Designing a minibinder against ribosome hibernation promoting factor

The target is ribosome hibernation promoting factor from Gammaproteobacteria.

Target sequence: MYTINITGHHVDITPAIKDHINEKMSKIAKLSDQITSVNVTLVQDSKEQKAEARIHLPGKELFATASSEDRLFHAIDGMIEKLARQVDKHKTKQASGNHKAEVAS

Starting binder: SDEEEAKKVLEMIEEAAKNKDKEALERLLQLAVALAKKLKGPIKDIYWRYADLAYKALMKVNKEEANQ

Computed backbone of the complex, before any changes:
């Protein structure tokens, strides 16, 4: 089980936005049972809409960001895609941790 | 057809925005997001654009109410 906090700066966190982020994060959480908390920040300024997220795992923090000039949901989904990729990478490394023979590339 | 349904949703968003109907805009925002998630192909991106449109309209109405 994990906690999720969603904050807006000049962005109202409507039920639709909250439900969308919660649903997407629940799918990401299925990739790793180590997630303890998620902090999402949505920001609108004069030139862009930006979505940021931090995922906390034991001993690690994953961070993703994306922006769009005029499409908030596009920024949100872009951030979510990056975040999911990072979680999947972390899961893969964790599953094969001590068995990995690869020297850092 | 999916295209005819999408056109109806857009018209509903535009009408709700014209009427400053927050409740309708919130429902249409949720509808557009749900359809964007459910449907496949090019229509998917159309509903994401509608979600952004409904959201912007809702924020505009909220701003106008705060200033009144």
């Amino acid at each position: 089980m994990y906690t999720i906090n969603i904050t807006g700066h000049h962005v109202d966190i409507t039920p639709a936005i909250k439900d969308h982020i919660n649903e997407k994060m629940s799918k990401i959480a299925k990739l790793s049972d180590q997630i303890t908390s998620v902090n999402v920040t949505l920001v609108q300024d004069s030139k862009e809409q930006k979505a940021e997220a931090r995922i906390h795992l034991p001993g690690k923090e994953l961070f993703a960001t994306a922006s769009s000039e005029d499409r908030l949901f596009h920024a949100i989904d872009g951030m979510i895609e990056k975040l999911a990729r990072q979680v999947d990478k972390h899961k893969t490394k964790q599953a094969s941790g001590n068995h990995k023979a690869e020297v850092a590339s | 057809s999916d295209e005819e349904e999408a056109k109806k949703v857009l018209e509903m968003i535009e009408e709700a925005a014209k009427n400053k109907d927050k409740e309708a805009l919130e429902r249409l925002l949720q509808l557009a997001v749900a359809l964007a998630k459910k449907l496949k192909g090019p229509i998917k991106d159309i509903y994401w654009r509608y979600a952004d449109l409904a959201y912007k309209a809702l924020m505009k109405v909220n701003k106008e109410e705060a200033n009144q």

All structures and outcomes here are computed predictions, not measurements, and real binding may differ.

The first variant combines A51Q and M59E and is predicted to diminish binding greatly. In the binder's third helix, Ala51 lies against the target's Phe73 and Met59 against its Asp12. The variant cannot be placed on the target with confidence. Glutamine may crowd the aromatic ring, or glutamate may repel the aspartate. The starting binder remains the working design.

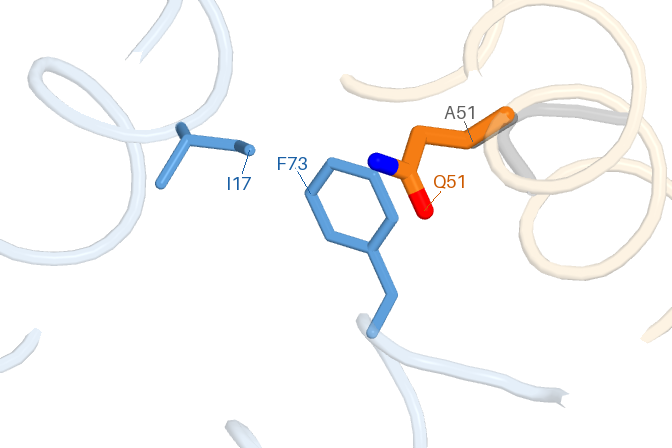
A51Q laid onto the earlier pose near Ile17 and Phe73, with the old side chain gray, the new one orange and target residues blue. Only one of the repeated predictions is pictured each time, with dashes for its possible hydrogen bonds; some don't hold up in repeat predictions, and the text doesn't count them.

With L29Y, D52I and Y55E, computed binding goes down sharply, and no reliable pose emerges. Leu29, in helix 2, touches the target's Ala16 and Phe73. Asp52 forms a salt bridge with the target's Arg71 and hydrogen bonds to the backbone of Leu72 and Phe73, none of which isoleucine's side chain can do. Glutamate at 55 also brings negative charge near the target's Asp12. Any of these could contribute.

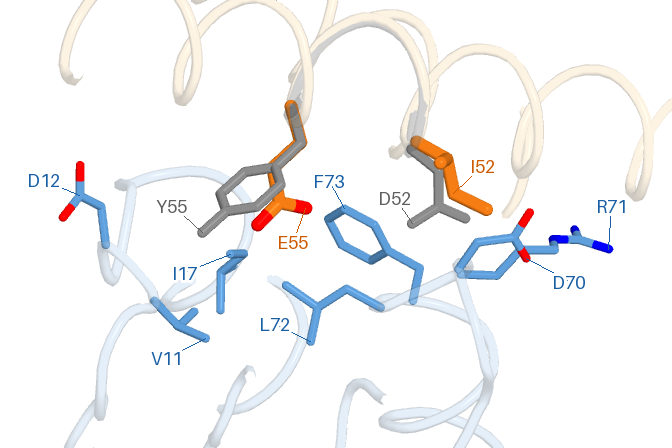
Y55E and D52I laid onto the earlier pose, near target Asp12, Ile17, Arg71, Leu72 and Phe73.

Pairing D52Y with Y55L is predicted to be strongly deleterious, again leaving the pose uncertain. A bulky ring replaces the Asp52 carboxylate, while leucine lacks the hydroxyl with which Tyr55 can bond to the target's Asp12 backbone. Losing these polar anchors is a plausible cause.

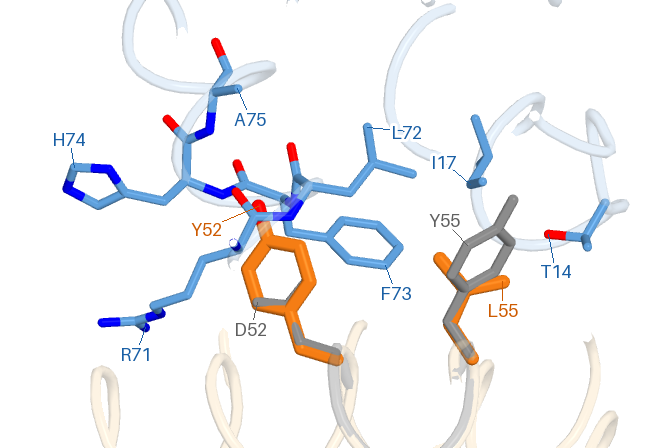
Y55L and D52Y laid onto the earlier pose, near target Thr14, Ile17, Arg71, Leu72 and Phe73.

K56Q alone is predicted to diminish binding severely. Lys56, in helix 3, donates a hydrogen bond to the backbone of the target's Asp70, and without it no dependable complex is found. Glutamine can also donate hydrogen bonds, so lysine's reach or positive charge probably matters.

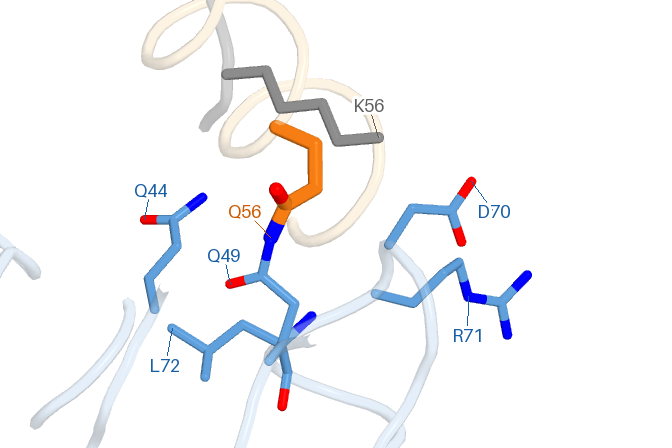
K56Q near target Asp70, Arg71 and Leu72.

Together, L39S and Y55Q are predicted to be beneficial. Position 39, in a loop, has no lasting target contact before or after. Tyr55 rests on the target's Thr14, Ile17 and Leu72; glutamine gives up ring packing but keeps the bond to the Asp12 backbone and adds one to Thr14. The binder's Leu29 now reaches Thr14 too. The amide's extra bond is a likely explanation, though neither swap is tested alone. Both enter the working design.

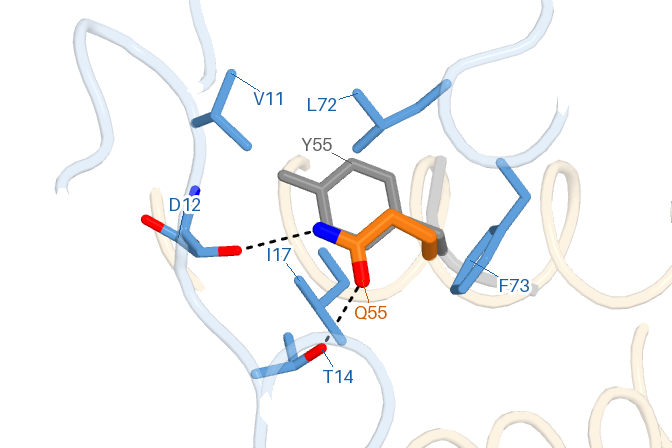
Y55Q among target Asp12, Thr14, Ile17 and Leu72.

L29A is predicted to boost binding greatly and is also kept. Leucine contacts the target's Thr14, Ala16 and Phe73, whereas alanine only grazes Ala16. Meanwhile, the binder's Gln30 gains contact with target Pro15, and its Leu58 with Thr14. Removing bulk may let the two helices settle better against the target.

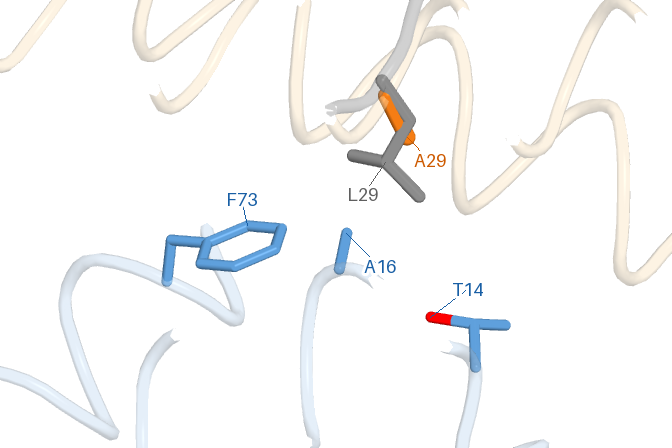
L29A near target Thr14, Ala16 and Phe73.

Computed binding goes down steeply with D45Q, R49Y and N62F, all in helix 3. Gln45 loses the aspartate's salt bridge to the target's Arg71. Tyr49 removes a positive charge close to that arginine but also most of the packing against it. Phe62 leans on the target's Asp12, where asparagine made a hydrogen bond. The lost polar contacts may outweigh a new salt bridge between the binder's Lys56 and target Asp70.

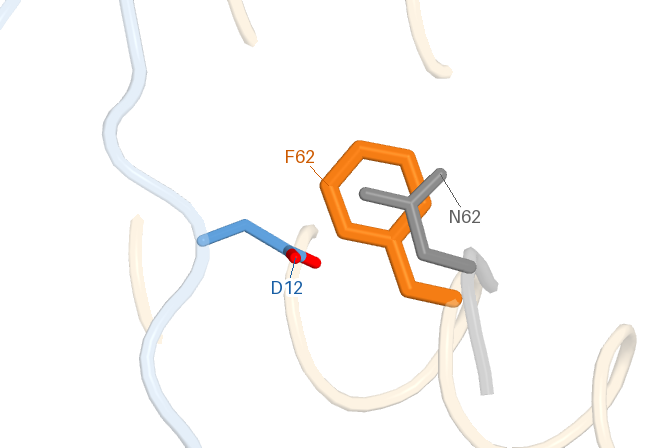
N62F beside target Asp12.

V61I is predicted to be neutral and is not adopted. Neither side chain at this helix 3 position holds a steady contact with the target. The binder's Leu58 slips off target Thr14, with little apparent cost.

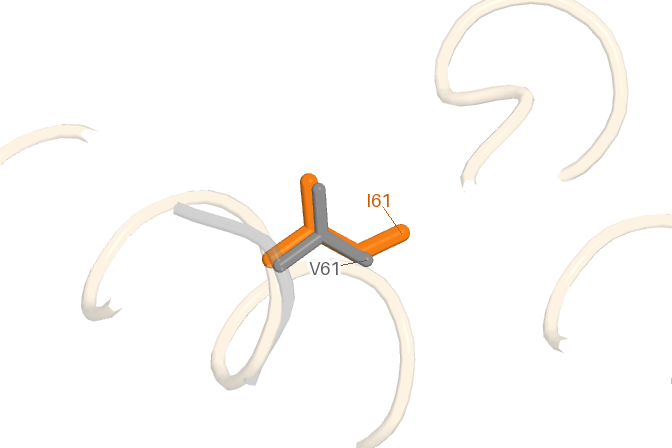
V61I, with no target residue close enough to be drawn.

Combining A51E and D52T is predicted to be highly deleterious, and the binder has no convincing placement. Glutamate puts a charged group where alanine meets the target's Phe73 ring. Threonine is uncharged and may be too short to reproduce Asp52's bonds to the target backbone.

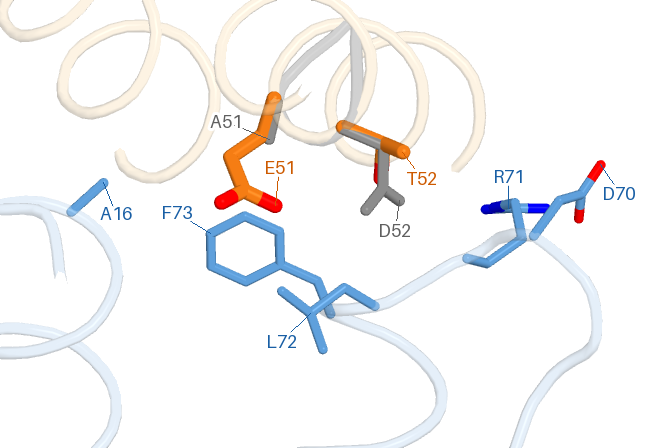
D52T and A51E laid onto the earlier pose, near target Arg71, Leu72 and Phe73.

The variant with D52K and L58V is predicted to diminish binding heavily, with no trustworthy pose. Lysine reverses the charge beside the target's Arg71 and cannot accept hydrogen bonds from the backbone there. Valine shortens the side chain covering target Thr14. The charge reversal seems the likelier cause, but it is not isolated.

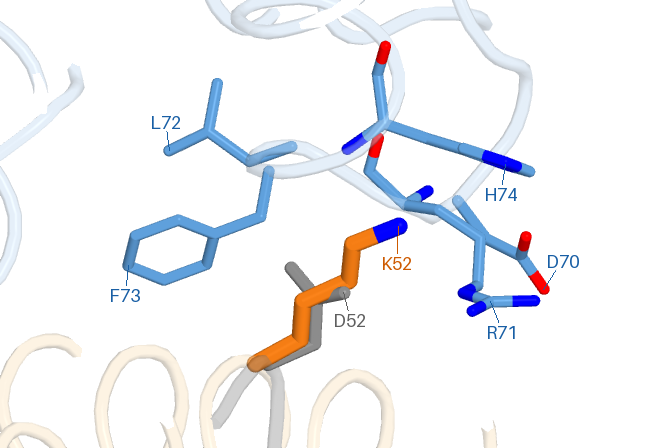
D52K laid onto the earlier pose, near target Arg71, Leu72 and Phe73.

A32S leaves computed binding about the same. Neither residue at this helix 2 position engages the target consistently, though the binder's Lys37 loses its packing against target His20. The working design keeps alanine.

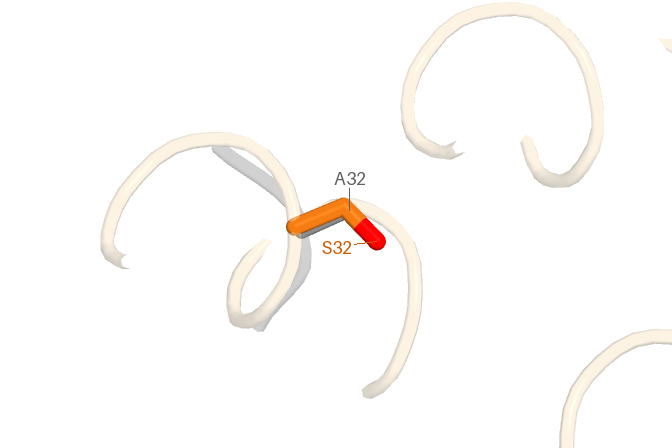
A32S, with no target residue near enough to show.

Q30F is predicted to be neutral as well, so glutamine stays. In helix 2, Gln30 lies on the target's Pro15 and Ala16 and hydrogen bonds to Asp19. Phenylalanine touches the same residues without that bond, while the binder's Glu26 and Leu58 lose contact with Pro15 and Thr14, respectively. Ring packing may offset these losses.

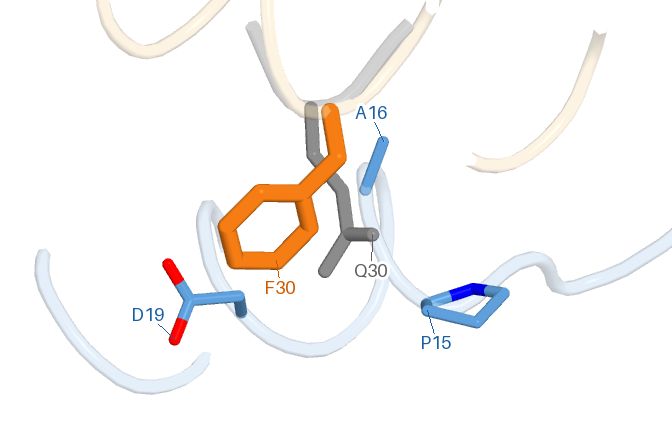
Q30F against target Pro15, Ala16 and Asp19.

When A51G accompanies L58M, computed binding goes down markedly. Methionine still covers the target's Thr14, but glycine scarcely reaches Phe73. Losing alanine's methyl group could both loosen that contact and destabilize helix 3, although methionine may share responsibility.

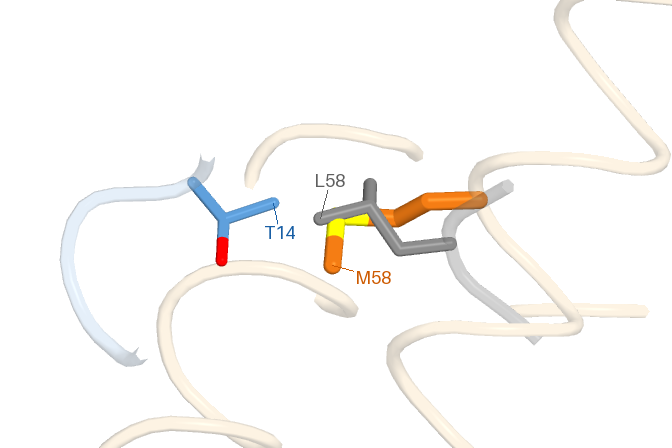
L58M beside target Thr14.

E26W is predicted to be strongly deleterious. Both side chains at this helix 2 position touch the target's Pro15, so the local contact does not explain the result. Farther away, the binder's Lys37 loses its hydrogen bond to target His20, and Met59 leaves target Asp12. The large indole may shift the whole binder.

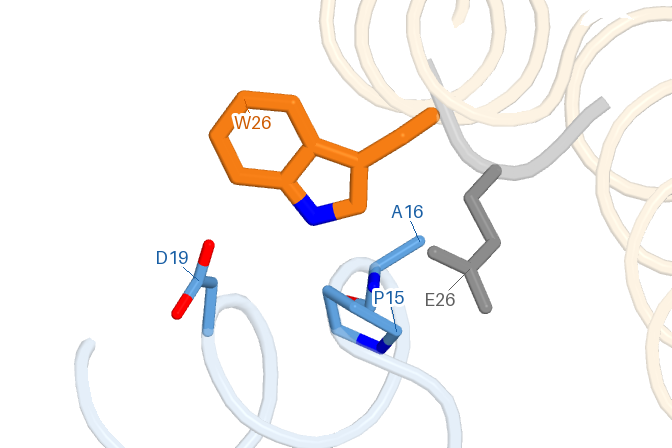
E26W near target Pro15, Ala16 and Asp19.

The helix 3 swaps L58I, M59Q and V61I are together predicted to boost binding. Ile58 maintains contact with the target's Thr14, and Ile61 stays clear of the interface. Met59 rests against target Val11 and Asp12; glutamine lets go of Val11 but hydrogen bonds to the Asp12 backbone and to target Gln44. Those bonds may account for the gain, though only V61I, predicted to be neutral earlier, has been tried alone. All three join the working design.

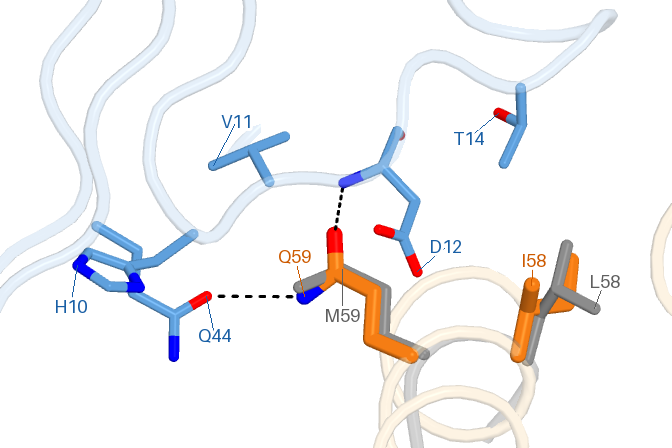
M59Q and L58I near target Val11, Asp12, Thr14 and Gln44.

With D52E, computed binding is essentially unchanged. Glutamate preserves the bonds to the backbone of the target's Leu72 and Phe73, keeps the packing on Arg71 and Phe73, and adds contact with Leu72. This suggests that the carboxylate matters more than its exact reach. Aspartate is retained.

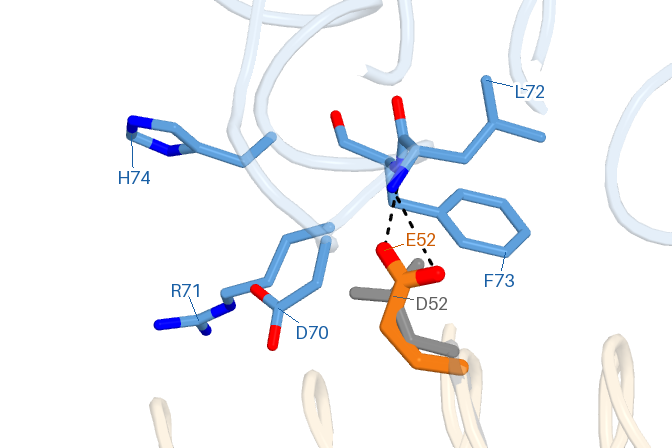
D52E near target Arg71, Leu72 and Phe73.

The best design overall carries L29A, L39S, Y55Q, L58I, M59Q and V61I. It has a confidently modelled interface and is predicted to bind far better than the starting binder.

Final binder: SDEEEAKKVLEMIEEAAKNKDKEALERLAQLAVALAKKSKGPIKDIYWRYADLAQKAIQKINKEEANQ

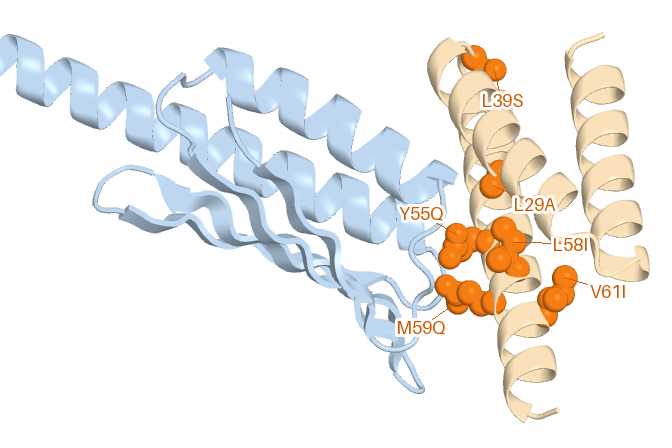
The final complex, with the target pale blue, the binder pale orange and side chains that differ from the start as orange spheres.

For this target, the predictions favor a nonpolar patch surrounded by polar anchors. The binder's Val33, Trp48 and Ala51 cover the target's Phe73, and a small side chain is preferred nearby at 29. A carboxylate at binder position 52 meets the target's Leu72 and Phe73 backbone, Asp45 pairs with target Arg71, and Lys56 reaches the Asp70 backbone. Amides at 55, 59 and 62 suit the target's Asp12 loop, with isoleucine or leucine at 58 over Thr14. On helix 2, Lys37 engages target His20 and Glu23, and position 30 accepts glutamine or phenylalanine.

The predictions most clearly argue against tryptophan at 26, glutamine at 56 and a return to leucine at 29. Replacing Ala51 or removing the carboxylate at 52 also looks unfavorable, although those swaps appear only in combination with others.